# Nanobody variants against a DUF6922 domain-containing protein

The target is a DUF6922 domain-containing protein from Bacteria candidate phyla.

Target sequence: MSPLTPQSVKAVLWSYDLNTIEVQKDKKILISQVLNFGSEEAIKWLFKQYSFEVVEQIANTIPLFQWNKKSLSLWKIILSINPKNRIT

Starting nanobody, numbered sequentially: EVQLVESGGGLVQPGGSLRLSCAASGFTLSDSFMSWVRQAPGKGLEWIGRIYSDGRLKYNPSLKSLVTISRDNSKNTLYLQMNSLRAEDTATYYCARYVFDSSGAYPLGLIWGQGTTVTVSS

Here is the predicted structure of the unmutated complex.
Amino acid sequence: MSPLTPQSVKAVLWSYDLNTIEVQKDKKILISQVLNFGSEEAIKWLFKQYSFEVVEQIANTIPLFQWNKKSLSLWKIILSINPKNRIT
Amino acid sequence: EVQLVESGGGLVQPGGSLRLSCAASGFTLSDSFMSWVRQAPGKGLEWIGRIYSDGRLKYNPSLKSLVTISRDNSKNTLYLQMNSLRAEDTATYYCARYVFDSSGAYPLGLIWGQGTTVTVSS
């Protein structure tokens, strides 16, 4: 993980090895964790790294059970999220 | 002052069609991302589709066969054409304008119209 990455972004990656996380490689991890748990600073950083359309596309691949309920209610309309049961 | 006024709702029979309008004032419609959203009685919000500032369209896949979004920039008006309507399409329909920060990258939120009610019933 780049040393230029804000601490607020690193703070939501608690289950990941920060030495192996790369912005272009791990966009699903970053988008999922920051949309679910990120502060405003982390969210602003996220949208500087990826376009609105990329964030929207990836957010729509996140299974329903992985969403924090409050975070999903916030992002559902802005990012046009249509959760599907991807487990089955 | 930014305002969005939806109209064209009402009672329609199953299988019928309806066109909703969203008259925008206080901003140029073609400079904005716009969405249609609906809320059925007792349910949460459901995103219908979006038109980007460049005119590209994206639809909720579950509603794509039902709806068509268009705009008339000369009238600063957004439209939602709905066809083959069923009772489950009974809802209040809203248009919403996206607001971004000064960089244009971070979505700050939505400005909503007051909604127009569609009832599909025999």
């Amino acid at each position: 993980m780049s040393p230029l990455t804000p601490q607020s972004v690193k703070a939501v990656l608690w289950s990941y090895d920060l030495n192996t996380i790369e912005v272009q490689k791990d966009k699903k991890i970053l988008i999922s964790q920051v949309l679910n748990f990120g502060s405003e600073e982390a969210i602003k950083w996220l949208f500087k790294q990826y376009s609105f359309e990329v964030v929207e596309q990836i957010a729509n691949t996140i299974p329903l059970f992985q969403w924090n309920k409050k975070s999903l209610s916030l992002w559902k309309i802005i990012l046009s999220i249509n959760p599907k049961n991807r487990i089955t | 002052e930014v305002q969005l006024v939806e109209s064209g709702g009402g009672l329609v029979q199953p299988g019928g069609s309806l066109r909703l309008s969203c008259a925008a004032s206080g901003f140029t419609l073609s400079d904005s991302f716009m969405s249609w959203v609906r809320q059925a009685p007792g349910k949460g919000l459901e995103w219908i589709g979006r038109i980007y500032s460049d005119g590209r369209l994206k639809y909720n896949p579950s509603l794509k066969s039902l709806v068509t979004i268009s705009r008339d920039n000369s009238k600063n008006t957004l439209y939602l054409q709905m066809n083959s309507l069923r009772a489950e399409d009974t809802a209040t329909y809203y248009c919403a304008r996206y607001v971004f920060d000064s960089s244009g990258a971070y979505p700050l939120g939505l400005i909503w119209g007051q909604g127009t009610t569609v009832t599909v019933s025999s």

All structures described here, and all gains, losses and ties in affinity, are computed rather than measured.

## 1. Aspartate in place of Ser103

Ser103, in the binder's CDR3 loop, has no stable contact with the target. Aspartate here is expected to leave affinity about the same. It forms a salt bridge with target Lys48, but the attraction may only repay the cost of shedding water from the two charges. The starting design remains the parent, on which the next mutation is made.

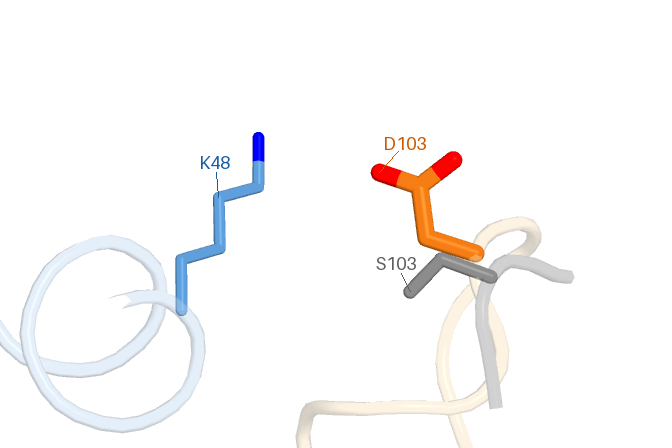
Aspartate in place of binder Ser103 near target Lys48, with the old side chain gray, the new one orange and the target blue. In every panel, a dashed line is a polar contact in that particular model; the discussion ignores those that don't recur across predictions.

## 2. Valine in place of Arg50

Arg50 in CDR2 lies against target Phe52, pairs with target Glu56 and hydrogen-bonds to the target's Ser80 and Ile78 backbone. With valine, little change in affinity is expected, and the parent stays. Val50 only grazes target Ser80, but binder Trp47 and Lys58 gain hydrogen bonds to the target backbone at Ile81 and Leu79, which may compensate.

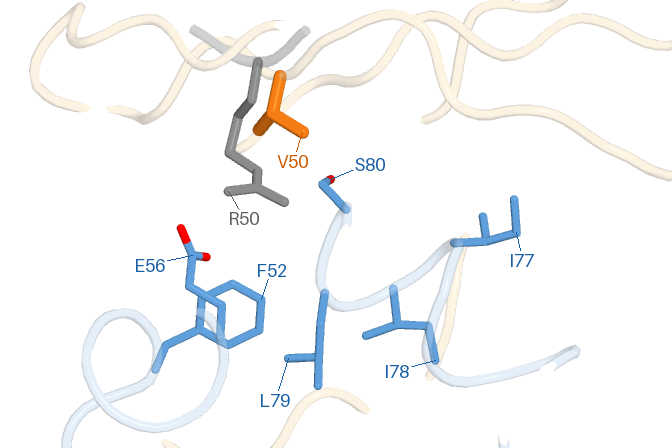
Valine in place of binder Arg50, with target Phe52, Glu56 and Ile77 through Ser80.

## 3. Tyrosine in place of Phe33

This mutation adds a hydroxyl to the CDR1 ring that rests on target Phe52. Its expected effect on affinity is neutral, and it is not kept. Tyr33 meets the same partner, suggesting that the ring makes the contact and the hydroxyl adds little.

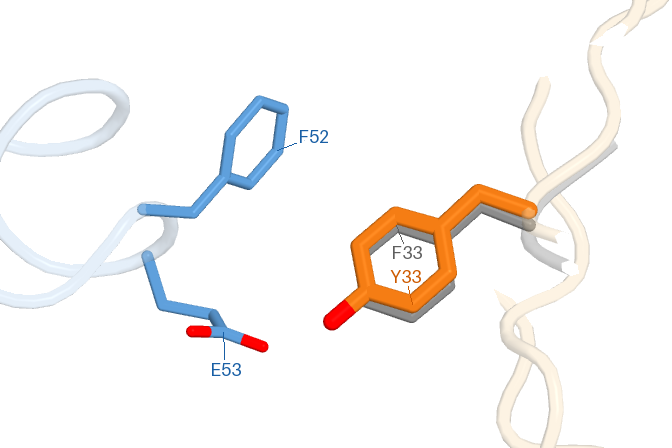
Tyrosine in place of binder Phe33, with target Phe52 and Glu53.

## 4. Leucine in place of Phe100 and lysine in place of Ala105

In CDR3, Phe100 packs against target Phe52, while Ala105 just reaches target Phe47. The two mutations are expected to reduce affinity sharply and are discarded. No reliable model of the complex emerges. Losing an aromatic ring or placing a charge beside a hydrophobic residue could each be responsible.

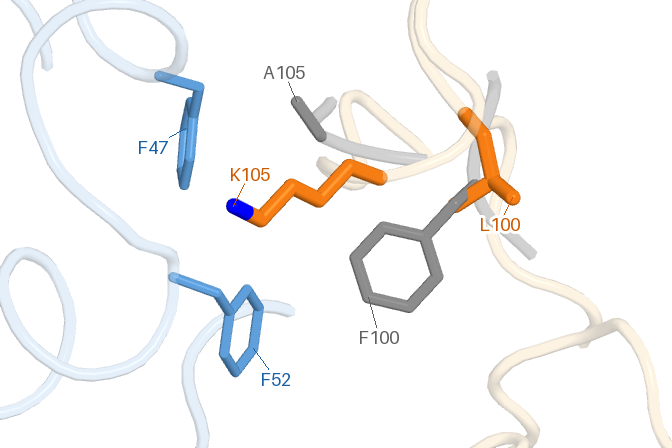
Leucine in place of binder Phe100 and lysine in place of Ala105, with target Phe47 and Phe52.

## 5. Serine in place of Gly109

Gly109 in CDR3 makes marginal contact with target Ile78. Serine is expected to reduce affinity, so glycine stays. The variant's contacts are uncertain, but the loop may need a backbone shape that glycine adopts easily, or may lack room for a side chain.

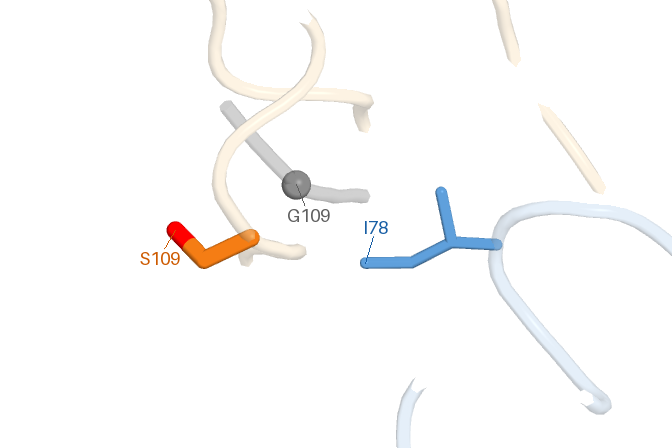
Serine in place of binder Gly109, with target Ile78.

## 6. Phenylalanine in place of Tyr106

Tyr106 in CDR3 lies along Ile43 and Lys44 of a target helix. Affinity is expected to hold steady without its hydroxyl, and the parent is unchanged. Phe106 keeps both contacts and also reaches target Glu40 and Phe47, so either six-membered ring appears to suit this surface.

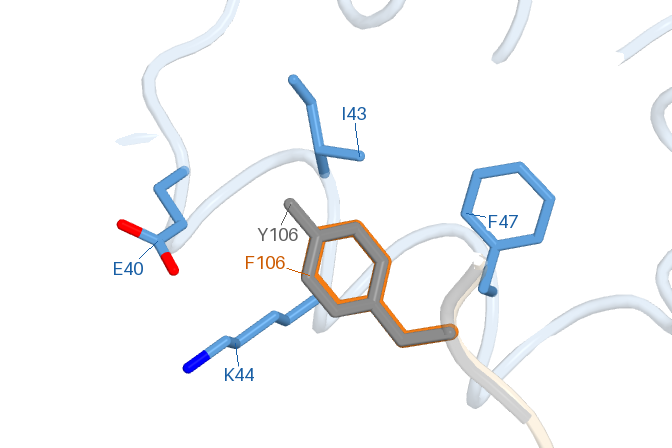
Phenylalanine in place of binder Tyr106, with target Glu40, Ile43, Lys44 and Phe47.

## 7. Lysine in place of Arg56 and tyrosine in place of Ala105

Arg56 in CDR2 forms a salt bridge with target Glu53, and binder Ala105 brushes target Phe47. Together the mutations are expected neither to enhance nor to reduce affinity appreciably, and they are set aside. Lys56 preserves the bridge, while Tyr105 settles against target Phe47 and Lys48. The contacts do not explain why this extra packing brings no net gain.

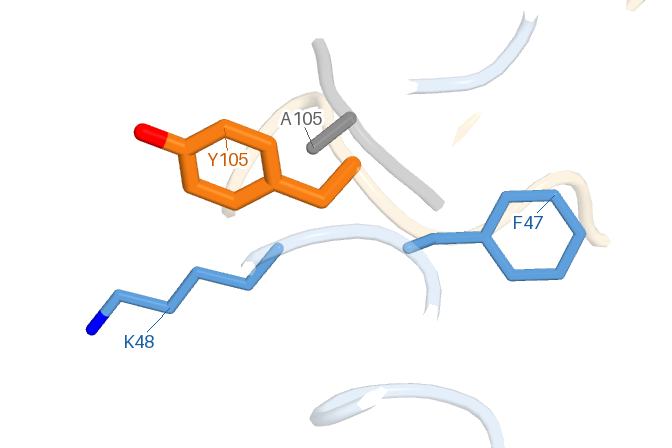
Tyrosine in place of binder Ala105, with target Phe47 and Lys48.

## 8. Alanine in place of Arg56 and tyrosine in place of Leu110

Binder Arg56 pairs with target Glu53, and Leu110 in CDR3 sits against target Ile77 and Ile78. A large reduction in affinity is expected, and the parent is retained. The variant cannot be placed on the target with confidence. Alanine cannot form the salt bridge and tyrosine may crowd the isoleucines, but this step does not separate the two effects.

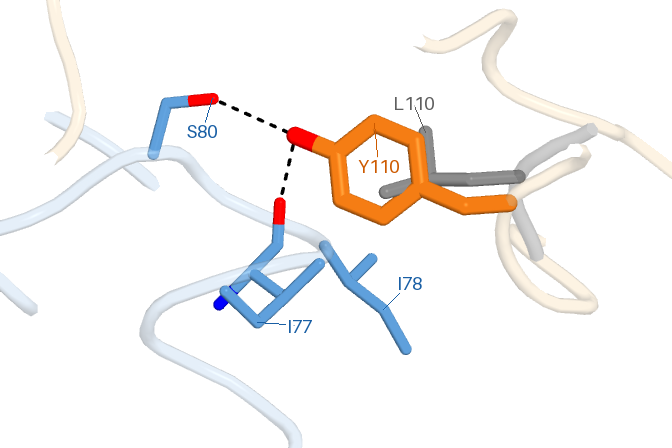
Tyrosine in place of binder Leu110, with target Ile77, Ile78 and Ser80.

## 9. Valine in place of Pro107

Pro107 in CDR3 nestles among target Phe47, Phe52 and Ile78. Valine is expected to reduce affinity greatly and is rejected. The model gives no dependable bound arrangement. Because valine is also hydrophobic and similar in size, the loss probably reflects proline's ring shape or its restraint of the backbone.

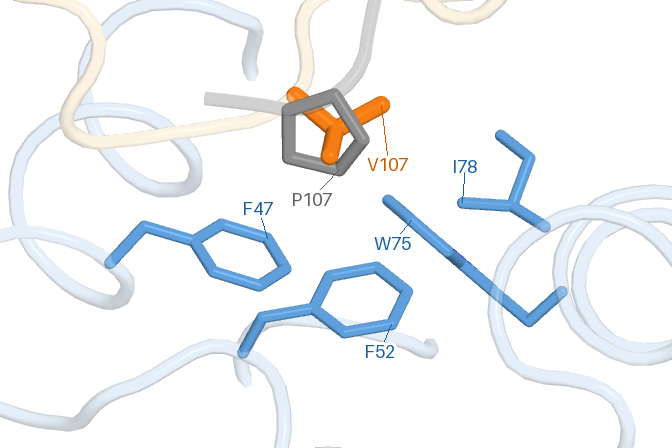
Valine in place of binder Pro107, with target Phe47, Phe52, Trp75 and Ile78.

## 10. Tryptophan in place of Phe33 and isoleucine in place of Ala105

Binder Phe33 rests on target Phe52, and binder Ala105 lightly touches target Phe47. This pair of mutations is expected to enhance affinity greatly, and the variant becomes the parent.

Trp33 keeps the contact with target Phe52, and Ile105 now packs against target Phe47. Larger nonpolar side chains plausibly shield these rings from water more fully, outweighing the hydrogen bonds lost between binder Arg50 and target Ser80 and between binder Tyr52 and target Glu56. Neither mutation can be credited alone.

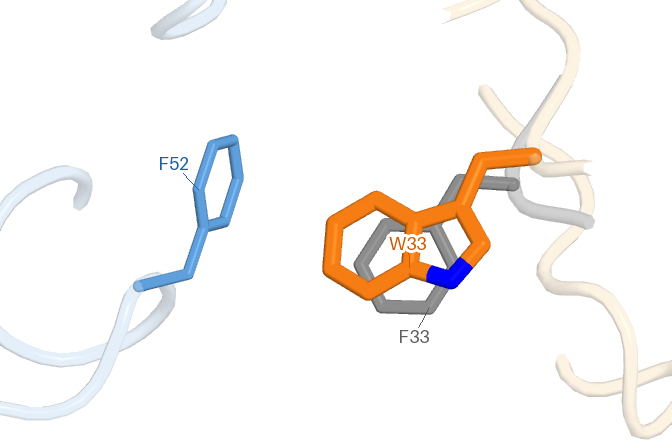
Tryptophan in place of binder Phe33, with target Phe52.

## 11. Lysine in place of Arg56

In the new parent, binder Arg56 still pairs with target Glu53. Lysine is expected to make little difference to affinity and is not carried forward. This time it finds no lasting partner on the target, which suggests that the bridge is dispensable.

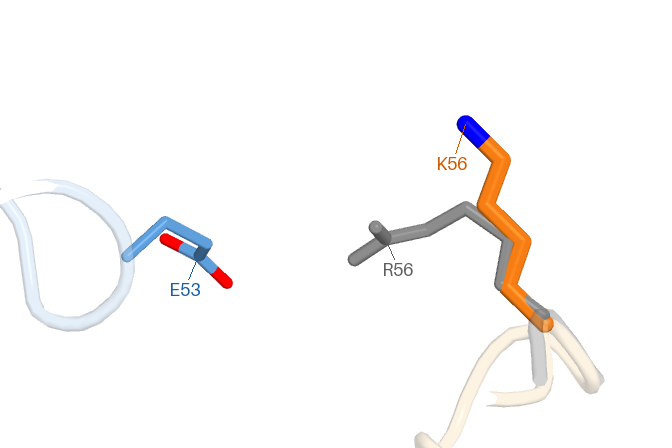
Lysine in place of binder Arg56, with target Glu53.

## 12. Serine in place of Asp101

Asp101 in CDR3 makes no persistent contact with the target. Serine is expected to reduce affinity steeply, so aspartate remains. The complex is too uncertain to interpret, and the parent's contacts do not explain the loss. Asp101 may support the loop's shape or supply favorable charge near target Lys44.

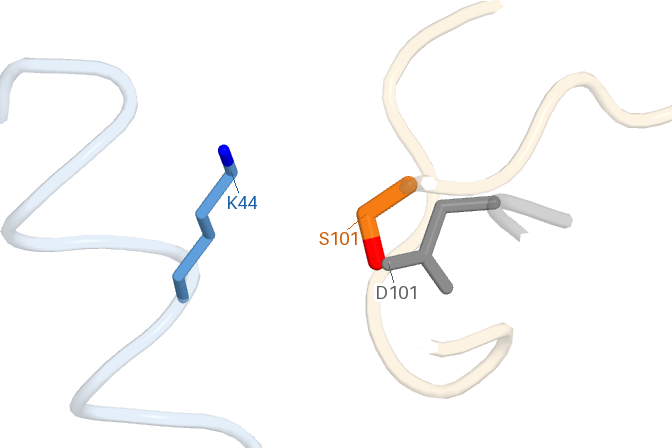
Serine in place of binder Asp101, with target Lys44.

## 13. Leucine in place of Trp33

Binder Trp33 presents its indole ring to target Phe52. With leucine, expected affinity is much reduced, and the parent stands. No trustworthy binding geometry results, perhaps because a smaller, branched side chain cannot replace a flat aromatic face.

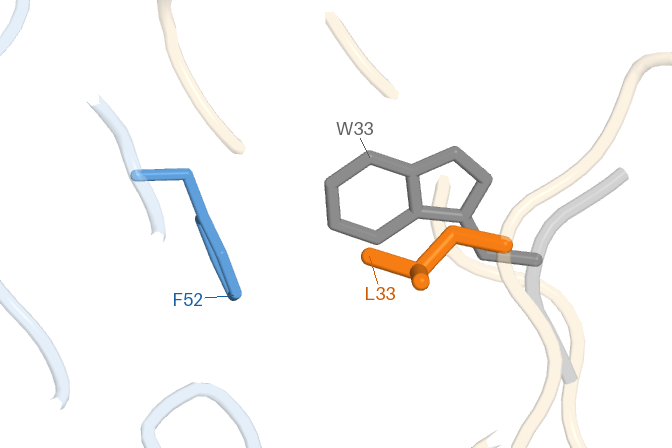
Leucine in place of binder Trp33, with target Phe52.

## 14. Serine in place of Trp33 and isoleucine in place of Arg50

Both original binder residues touch target Phe52, and Arg50 also pairs with target Glu56. The combination is expected to reduce affinity severely and is dropped. Its contacts cannot be assigned reliably. Steps 2 and 13 make the missing tryptophan the likelier cause, although Ile50 may contribute.

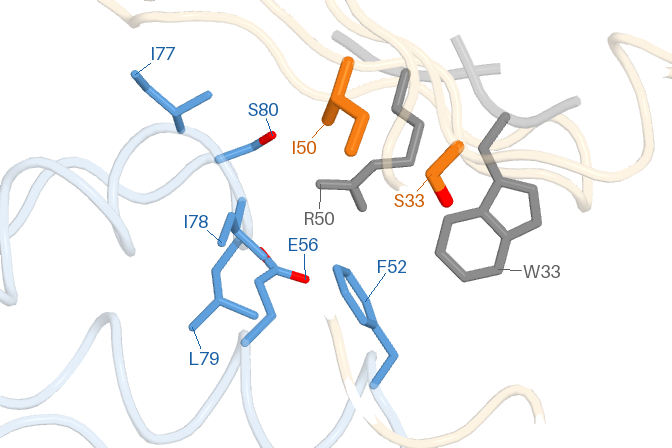
Serine in place of binder Trp33 and isoleucine in place of Arg50, with target Phe52, Glu56 and Ile77 through Ser80.

## 15. Aspartate in place of Ser103

The mutation from step 1 is now made alongside Trp33 and Ile105, in a parent where Ser103 still lacks a stable target contact. Here it is expected to enhance affinity, and the variant becomes the parent.

Binder Asp103 and Asp101 both form salt bridges with target Lys44. Binder Ile105 extends its packing to target Lys44 and Lys48, while Pro107 loses contact with target Phe47. The loop seems to sit differently against the helix, which may explain why a mutation that was neutral when paired with Lys48 now helps.

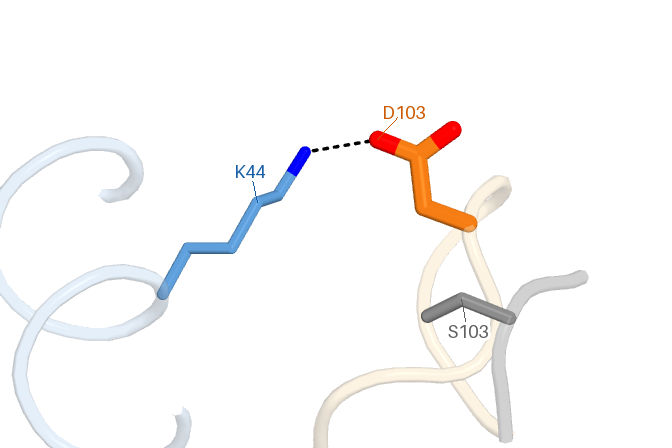
Aspartate in place of binder Ser103, with target Lys44.

## 16. Arginine in place of Tyr52 and histidine in place of Tyr106

Tyr52 in CDR2 skims target Phe52, Glu53 and Glu56, while binder Tyr106 now lies against target Ile43, Lys44, Phe47 and Trp75. These mutations are expected to reduce affinity strongly, and neither is kept.

Arg52 gains a salt bridge with target Glu53, and His106 holds the helix contacts but misses target Trp75. Binder Arg50 also loses its hold on target Phe52 and the Ile78 backbone. The smaller, more polar histidine may fit poorly, or the new arginine may disturb Arg50.

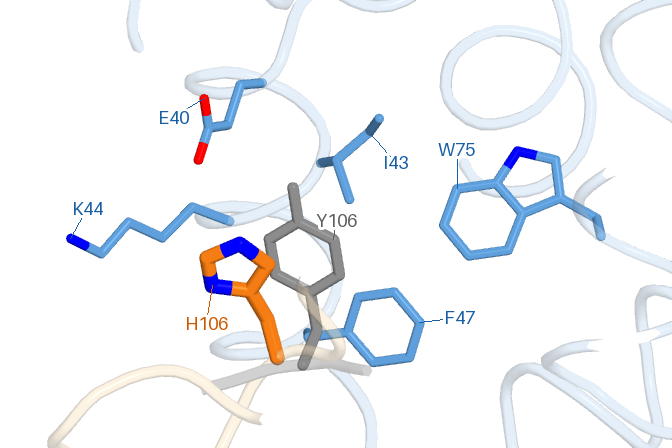
Histidine in place of binder Tyr106, with target Glu40, Ile43, Lys44, Phe47 and Trp75.

## 17. Methionine in place of Trp33

Binder Trp33 continues to cover target Phe52. Methionine is expected to reduce affinity by a wide margin, so tryptophan stays. Met33 still reaches Phe52, but contacts shift elsewhere: binder Phe100 gains target Phe52, for example, while binder Trp47 loses target Ile77 and Tyr106 loses target Trp75. As with leucine, hydrophobicity without a broad ring appears insufficient.

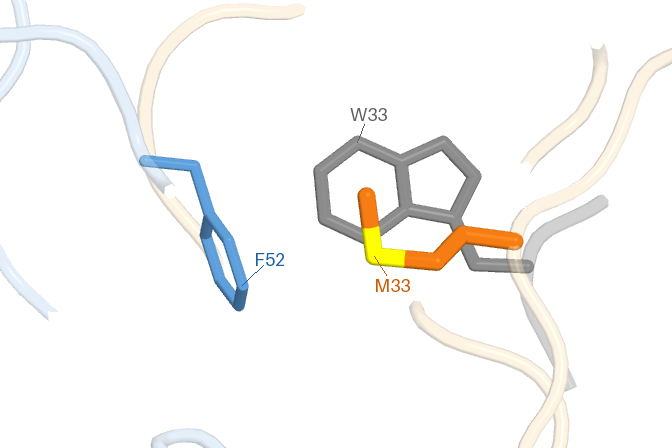
Methionine in place of binder Trp33, with target Phe52.

## 18. Arginine in place of Ile105

Binder Ile105 fits against target Lys44, Phe47 and Lys48. Arginine is expected to reduce affinity and is not adopted. It trades that packing for a hydrogen bond to the backbone of target Lys48, and the salt bridges to target Lys44 and Glu53 disappear. A positive charge probably suits this lysine-flanked site poorly, a reading also consistent with step 4.

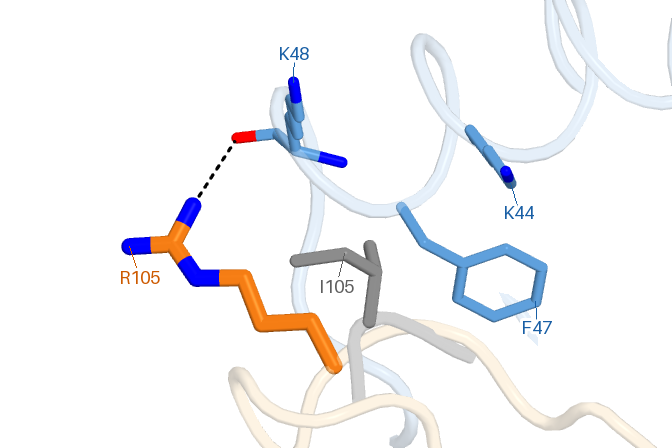
Arginine in place of binder Ile105, with target Lys44, Phe47 and Lys48.

## The best design and the target's preferences

The best design is the variant from step 15, which differs from the start by Trp33, Asp103 and Ile105. Together these mutations are expected to enhance affinity greatly, although the modelled interface is only moderately confident.

Its sequence: EVQLVESGGGLVQPGGSLRLSCAASGFTLSDSWMSWVRQAPGKGLEWIGRIYSDGRLKYNPSLKSLVTISRDNSKNTLYLQMNSLRAEDTATYYCARYVFDSDGIYPLGLIWGQGTTVTVSS

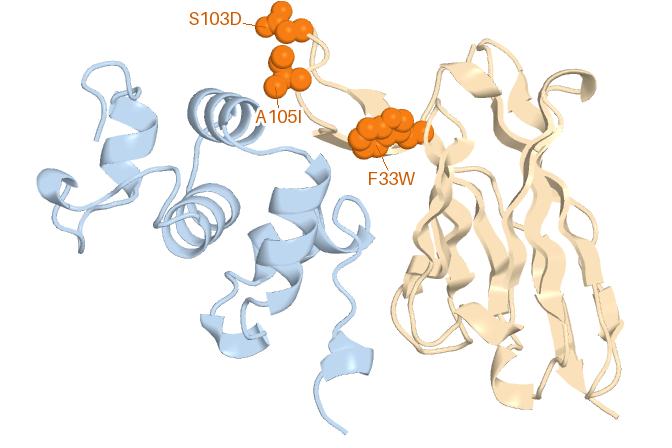
The whole final complex, with the target pale blue, the binder pale orange and the side chains that differ from the start as orange spheres.

The predictions favor a binder that covers the target's hydrophobic Phe47, Phe52, Ile77 and Ile78. The preferred combination is a broad aromatic ring at binder position 33 and a branched nonpolar side chain at 105, here tryptophan and isoleucine. Position 106 suits tyrosine, or phenylalanine in the starting design. Binder Pro107 and Gly109 are best retained, as probably are Phe100 and Leu110, which were mutated only alongside other residues. Framework Val37, Leu45, Trp47 and Trp112 surround target Ile77, but their importance is untested.

The predictions also favor acidic residues at binder positions 101 and 103 facing target Lys44, with Asp103 helping only once Trp33 and Ile105 are present. Basic CDR2 residues pair with target Glu53 and Glu56, though the bridges from Arg50 and Arg56 each appear dispensable. The models argue against a nonaromatic residue at 33, a positive charge at 105, the pairing of Arg52 with His106, and changes likely to disturb the shape of CDR3.